Student: How does a binder grip a largely helical surface where greasy side chains lie among charged ones? Covering the former should help, but burying the latter without partners is costly. My target is an MmcQ/YjbR family DNA-binding protein from Nocardia neocaledoniensis, and the binder is a nanobody.

Target: MEVTGEDVRAVVASLAETVEQFAWGMPIFKVAGKLFLTLPEEETSMAVRCPIIDRDELVLAEPAKFWIADHEANNPWVRVRLAALDDREELTAIVTDSWRLAAPRALLEDAGS

Starting design: QVQLVETGGGLVQAGGSLRLSCAASGSIYRLNGIGWFRQAPGKEREFVATIIIVLGAAYYADSVKGRFTISRDNGKNMVYLQMHSLKPEDTAIYYCAAVSSMVIKLPKFYSYWGQGTQVTVSS

Tutor: The structures are all predicted, and every effect on binding is a judgment from how a model rates the interface, with nothing measured. Numbering runs sequentially along each chain, without an antibody scheme.

All three binder loops take part. CDR1 meets the target's Asp97, Arg100 and Arg105, CDR2 lies against its Leu15, Thr96 and Trp99, and CDR3 reaches a hydrophobic patch around its Leu58, Phe66 and Ile94. Each trial is compared with the working design, the best so far.

Student: What does the replacement R30E do in CDR1?

Tutor: It ranks far worse and is dropped. The binder's Arg30 makes a backbone hydrogen bond to the target's Arg100, and with glutamate the model cannot place the nanobody reliably. Glutamate has the same backbone groups, so that contact doesn't explain the loss.

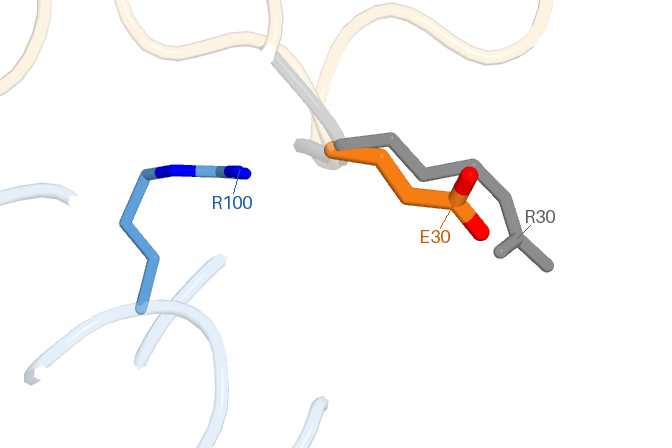
R30E is overlaid on the earlier pose near target Arg100, with the old side chain gray, the new one orange and target residues blue. These views use one predicted model apiece and draw its polar contacts as dashes; the text goes by what most predictions agree on, which may be fewer bonds.

Student: And K105R, in CDR3?

Tutor: It scores about level, so lysine stays. Either side chain forms a salt bridge with the target's Asp87, suggesting that both positive groups serve equally well.

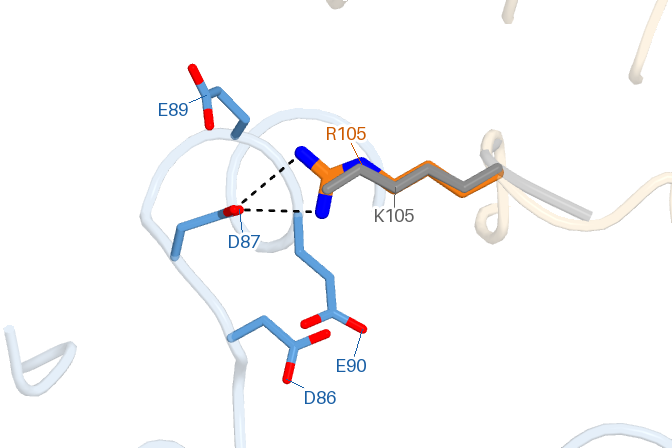
K105R is shown with target Asp86, Asp87, Glu89 and Glu90.

Student: What about N32I with K105Y?

Tutor: That pair is predicted to bind far worse. The binder's Asn32 hydrogen-bonds to the backbone of target Ala93 and rests against Asp97. Isoleucine's side chain cannot make that bond, and tyrosine lacks the charge for the Asp87 salt bridge. No dependable pose emerges, and either replacement could be responsible.

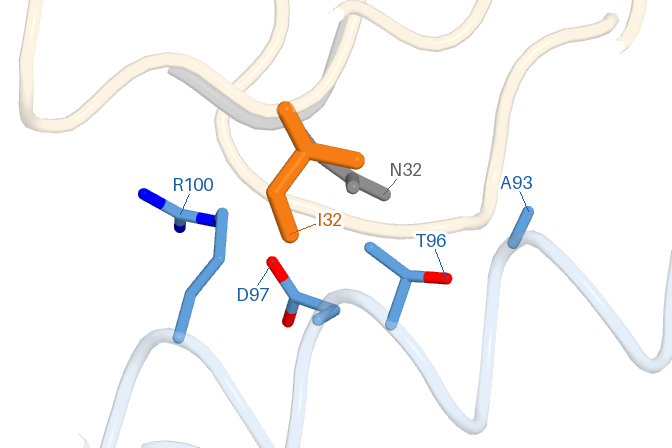
N32I is overlaid on the earlier pose beside target Ala93, Thr96, Asp97 and Arg100.

Student: How does N32E fare?

Tutor: It ranks far below the working design, with its placement uncertain. Asparagine's amide can donate a hydrogen bond to the target's Ala93 backbone. Glutamate is longer, cannot normally donate, and would bring negative charge toward target Asp97, all plausible costs.

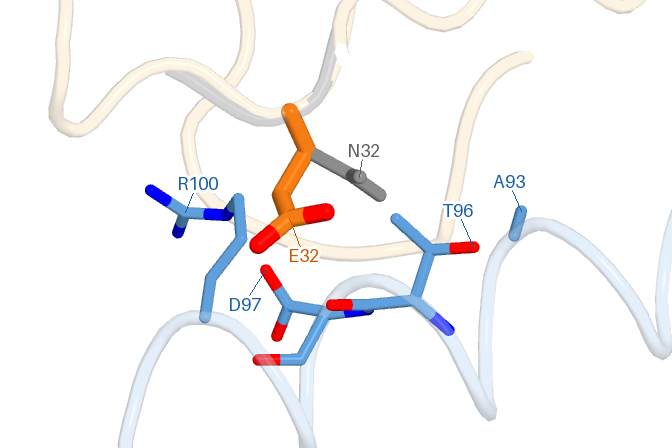
N32E is overlaid on the earlier pose among target Ala93, Thr96, Asp97 and Arg100.

Student: Suppose R30E comes with G56D in CDR2?

Tutor: Together they rank better, and both enter the working design. Glu30 keeps the backbone bond to target Arg100, while binder position 56 has no persistent target contact as glycine or aspartate. Since R30E alone fared badly, Asp56 seems to matter in this combination, but the contacts don't reveal how.

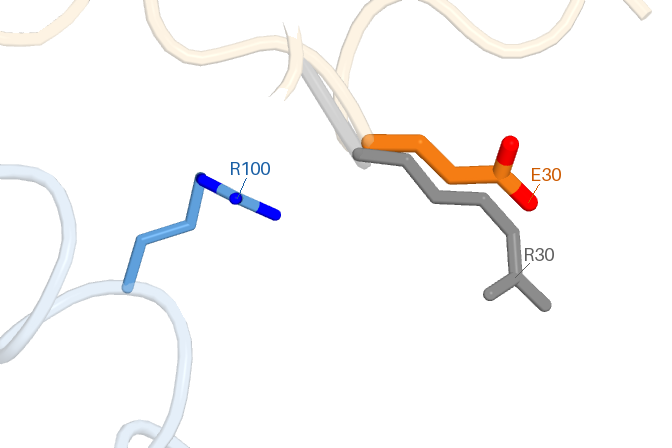
R30E is shown beside target Arg100.

Student: What happens with S100A and K108Q in CDR3?

Tutor: The design is predicted to bind more tightly, and both are kept. Binder residue 100 holds a backbone hydrogen bond to the target's Arg100 as serine or alanine, so the hydroxyl appears dispensable. Binder Lys108 grazes target Glu57 and Ala61, whereas glutamine grazes only Ala61. The binder's Phe109 also gains contact with Ala61. That may help, but neither replacement can be credited separately.

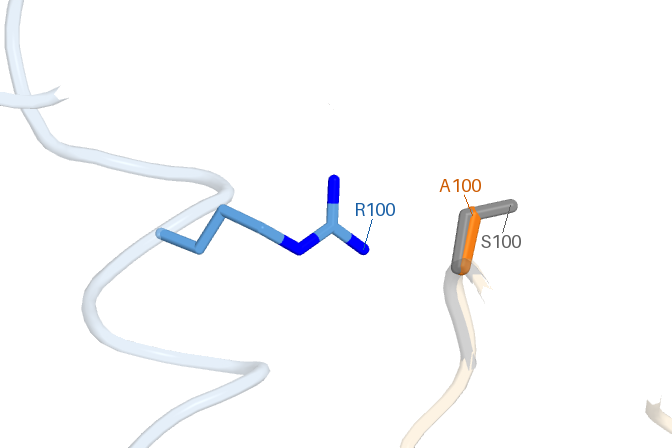
S100A is shown next to target Arg100.

Student: What if Y29W and M102W bring in tryptophans?

Tutor: The variant scores far below the working design and has no trustworthy pose. Binder Tyr29 hydrogen-bonds to target Arg105 and lies along Leu108 and Glu109. Binder Met102 nestles among the target's Val48, Cys50, Leu58, Phe66, Val78 and Ile94, with a backbone bond to Asp97. A rigid double ring may not fit where flexible methionine does, though Y29W could also contribute.

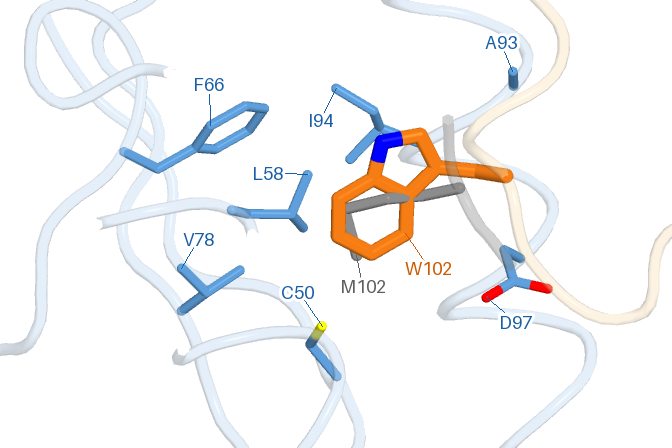
M102W is shown with target Cys50, Leu58, Phe66, Val78, Ile94 and Asp97.

Student: And E30W with N32Y?

Tutor: Predicted binding is far weaker, and the nanobody finds no convincing position. The bonds from binder Glu30 to target Arg100 and from binder Asn32 to target Ala93 are both at stake. Large rings could crowd this helix, but the pair doesn't tell us which one matters.

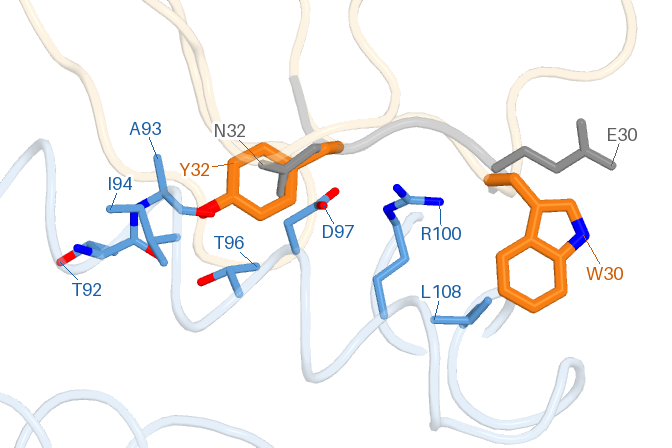
E30W and N32Y are overlaid on the earlier pose near target Ala93, Asp97 and Arg100.

Student: How about Y29F, with L106F in CDR3?

Tutor: It is inferior by the score. Without its hydroxyl, binder residue 29 still touches target Leu108 and Glu109 but loses its bond and packing with Arg105. Binder residue 106 meets target Glu62 either way, and binder Phe109 loses Ala61. The missing hydroxyl is a plausible cause, though it isn't isolated.

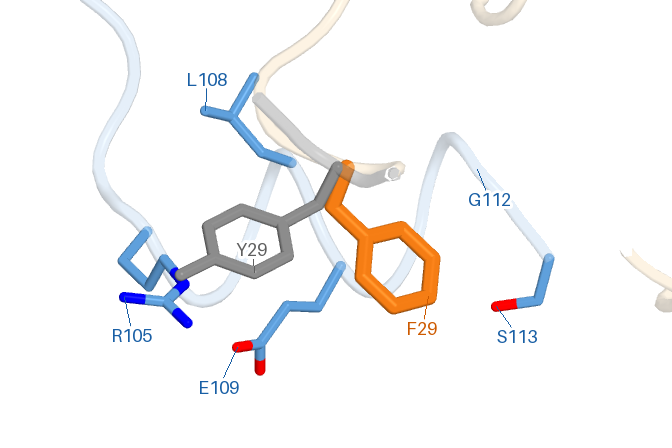
Y29F is shown beside target Arg105, Leu108 and Glu109.

Student: What comes of Y59I in CDR2 with M102R?

Tutor: They rank far worse. Arg102 gains a salt bridge to target Asp97 and a hydrogen bond to the Arg49 backbone, but gives up methionine's contacts with Val48, Phe66 and Val78. The binder's Val103 and Phe109 both leave target Leu58, and Phe109 leaves Ala61. Ile59 keeps tyrosine's contact with target Glu89 but loses Thr92. The new polar bonds probably fail to repay the lost packing and the burial of a charge.

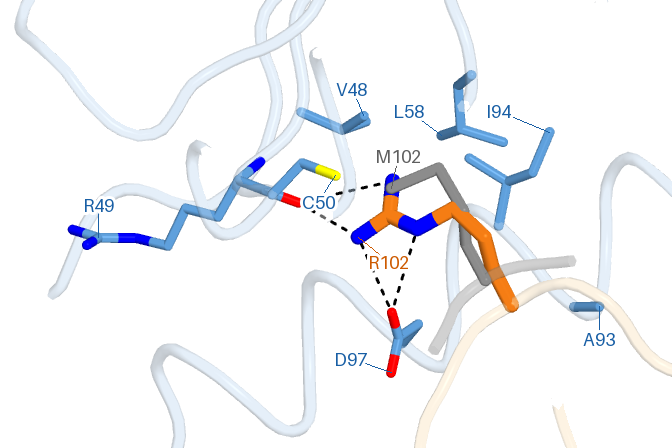
M102R is shown among target Val48, Arg49, Cys50, Leu58, Ile94 and Asp97.

Student: What about I53L in CDR2 with Q108R?

Tutor: The ranking hardly moves, so neither is adopted. Binder Ile53 only brushes target Ala111 and Gly112, and leucine makes no lasting contact. Binder Arg108 forms a salt bridge with target Glu57, while binder Met102 loses Val78 and Phe109 loses Ala61. Gains and losses may cancel, or a bridge at the wet edge of the interface may be worth little.

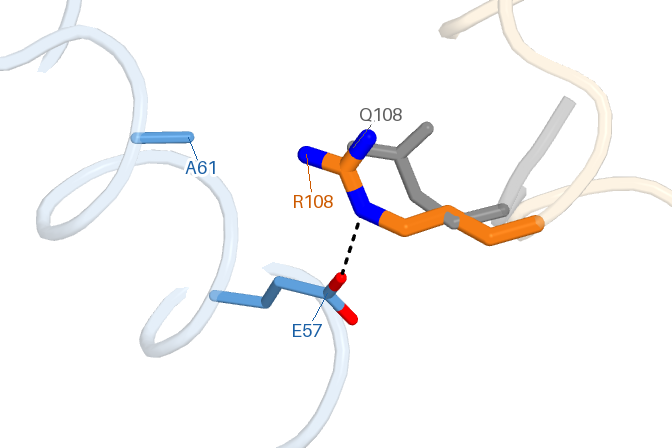
Q108R is shown with target Glu57 and Ala61.

Student: Does L55V in CDR2 change anything?

Tutor: It is predicted to bind about as well, and leucine remains. Leucine sits against the target's Ser14 and Leu15, while the shorter valine only skims those and Thr92 and Thr96. Close packing here seems to matter little.

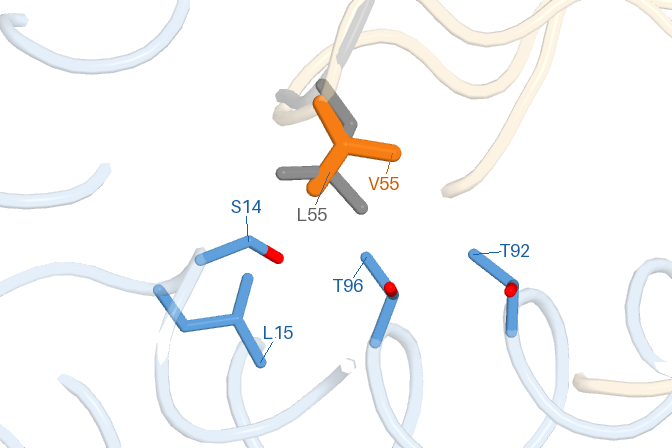
L55V is shown near target Ser14, Leu15, Thr92 and Thr96.

Student: And N32Y alone?

Tutor: It scores far lower, with no reliable pose, so this replacement is damaging even without E30W. Isoleucine, glutamate and tyrosine have now all appeared here in poorly ranked designs. I infer that the spot beside target Ala93 and Asp97 suits a compact, neutral hydrogen-bond donor.

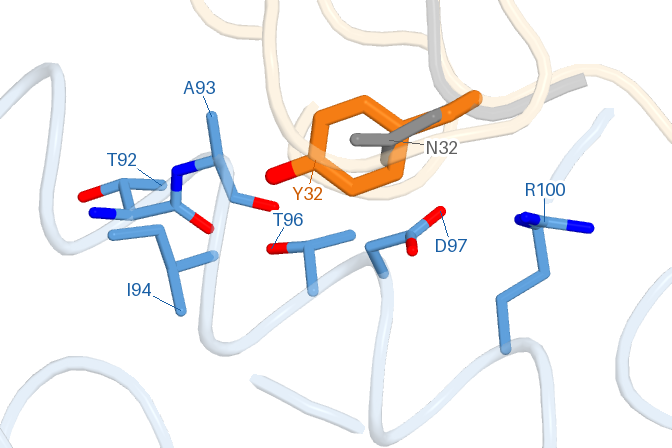
N32Y is overlaid on the earlier pose beside target Ala93, Thr96, Asp97 and Arg100.

Student: What do A100H and F109N do in CDR3?

Tutor: The pair is far inferior by the score, and its docking is uncertain. Histidine adds bulk where the binder's backbone bonds to target Arg100. Asparagine removes the ring that covers target Glu57, Leu58 and Ala61. Crowding, lost hydrophobic cover or both could be at work.

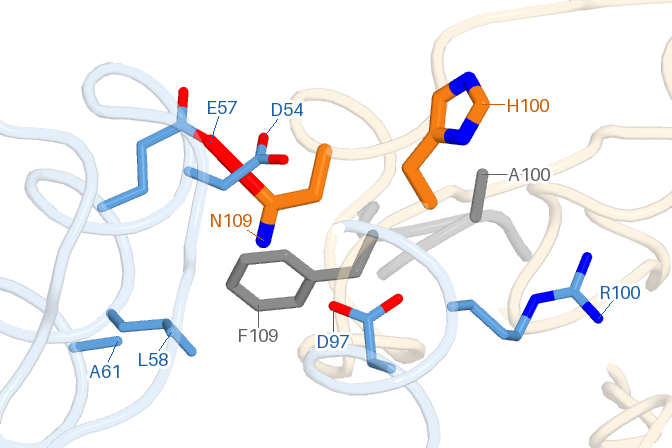
A100H and F109N are shown with target Glu57, Leu58, Ala61, Asp97 and Arg100.

Student: And A100V with its neighbor S101L?

Tutor: These are predicted to bind far more weakly. Val100 retains the backbone bond to target Arg100. Binder Ser101 lightly touches target Asp97 and Arg100, whereas leucine presses against target Asp54. A greasy group beside a carboxylate may be costly, as may valine's branching, but the contacts don't settle it.

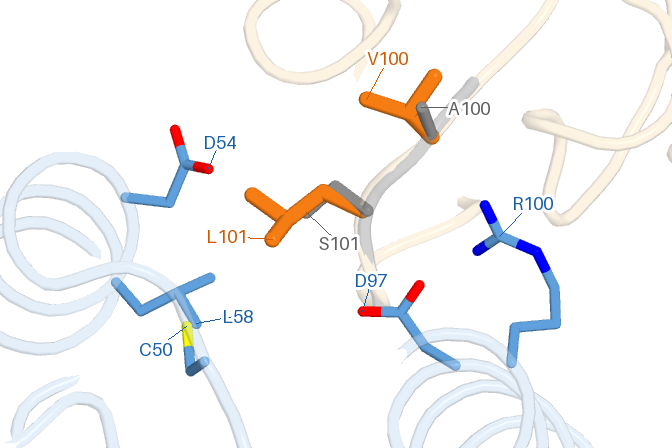
A100V and S101L are shown near target Asp54, Leu58, Asp97 and Arg100.

Student: How do Y29R and S101Y compare?

Tutor: They rank far worse. Binder Arg29 puts positive charge near the target's Arg105, losing tyrosine's hydrogen bond and its contact with Leu108. Binder Tyr101 reaches target Cys50 and Asp54 and bonds to the Asp54 backbone, but binder Val103 loses Leu58. Repulsion and a displaced CDR3 are both reasonable suspects.

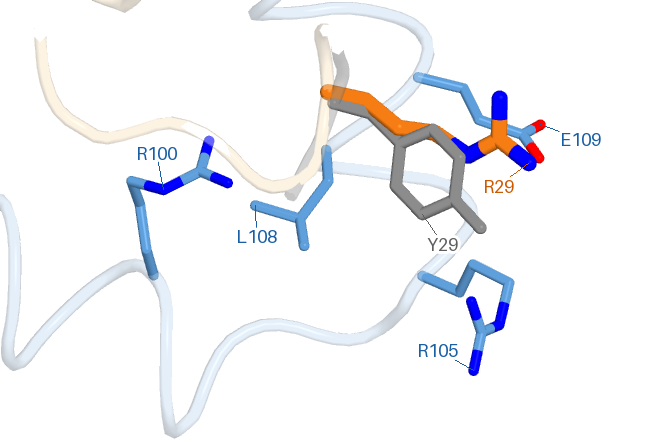
Y29R is shown with target Arg100, Arg105, Leu108 and Glu109.

Student: What about S101N?

Tutor: It scores above the working design and is carried forward. Asparagine keeps serine's light contacts with target Asp97 and Arg100 and extends to Asp54 and Leu58. A modest polar group may fill this charged gap without crowding it, though no new hydrogen bond from it accounts for the gain.

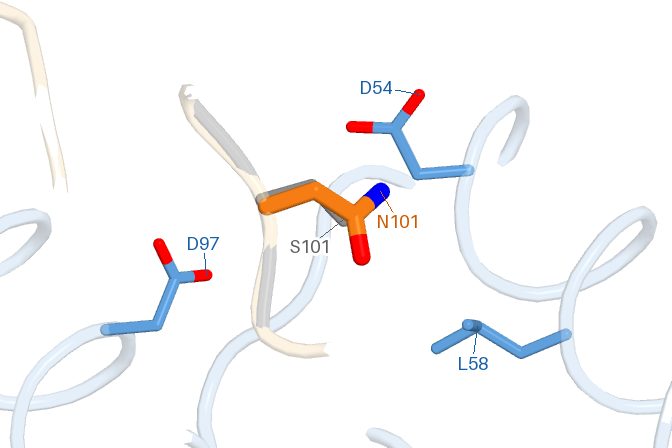
S101N is shown among target Asp54, Leu58 and Asp97.

Student: What follows from L31R in CDR1 and I52L in CDR2?

Tutor: Predicted binding is far worse, and the model settles on no firm pose. Binder Leu31 just reaches target Arg100, which could repel an arginine. Binder Ile52 fits against target Ala93 and Thr96, where leucine's different branching might fit poorly. Their effects can't be separated.

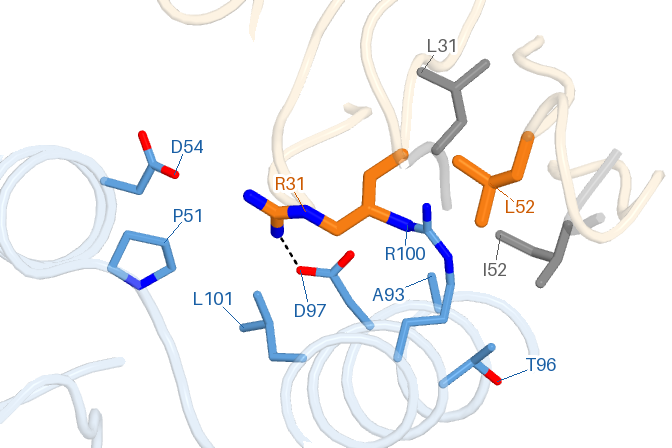
L31R and I52L are overlaid on the earlier pose near target Ala93, Thr96, Asp97 and Arg100.

Student: And E30H with L31M?

Tutor: They score much the same as the working design, which stays unchanged. His30 preserves the backbone bond to target Arg100, and Met31 grazes that residue as leucine does. Binder Tyr29 gains a hydrogen bond to target Glu109 without evident benefit. Position 30 apparently needs no negative charge in this setting.

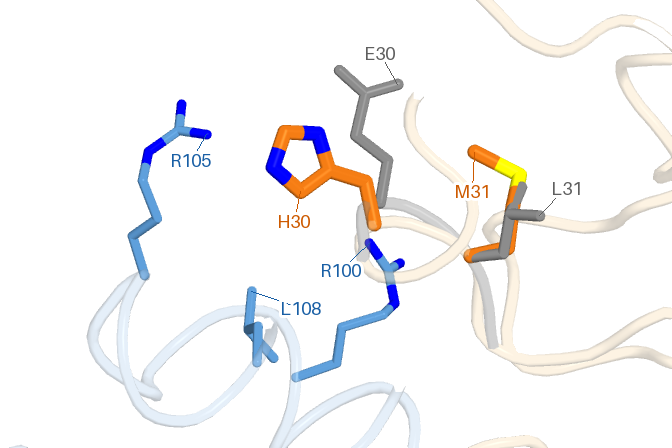
E30H and L31M are shown near target Arg100, Arg105 and Leu108.

Student: Which design comes out best overall?

Tutor: The one carrying R30E, G56D, S100A, S101N and K108Q. It ranks far better than the start, and its predicted interface is confident.

Final design: QVQLVETGGGLVQAGGSLRLSCAASGSIYELNGIGWFRQAPGKEREFVATIIIVLDAAYYADSVKGRFTISRDNGKNMVYLQMHSLKPEDTAIYYCAAVANMVIKLPQFYSYWGQGTQVTVSS

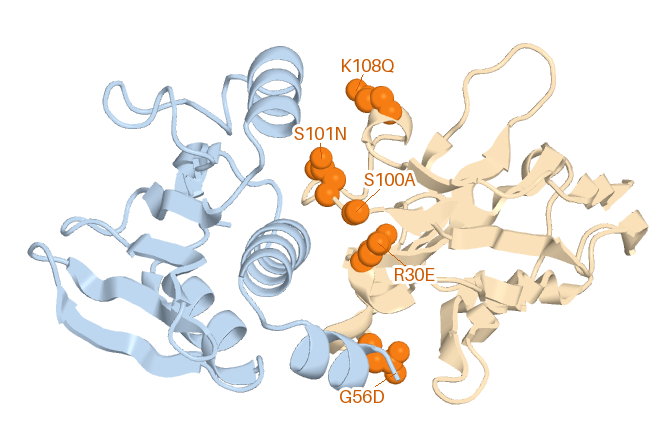
The final complex is shown with the target pale blue, the binder pale orange and side chains that differ from the start as orange spheres.

Student: So what does this target want from a binder?

Tutor: The predictions favor keeping the original anchors and making modest changes around them. The clearest preference is for binder Asn32, a compact amide bonding to the target's Ala93 backbone and, in the final design, Thr96. They also favor flexible, nonpolar Met102 in the target's Leu58, Phe66 and Ile94 patch, with Val103 and Phe109 alongside, and Tyr29 against target Arg105 and Leu108. Support for Met102, Phe109 and Tyr29 comes from paired replacements, so it is less certain.

In CDR2, the binder's Ile52, Val54 and Tyr59 supply packing, and position 55 accepts leucine or valine. Binder position 105 can meet target Asp87 with lysine or arginine. The better-ranked designs have a small residue at binder position 100 and a modest polar one at 101, and Glu30 is favored only with Asp56 present.

The predictions argue against bulk or negative charge at binder position 32 and, more tentatively, against a charge or large ring at 102, bulky groups at 100 and 101, and arginine facing the target's arginines at 29 or 31. They give no reason to trade hydrophobic packing for an extra salt bridge.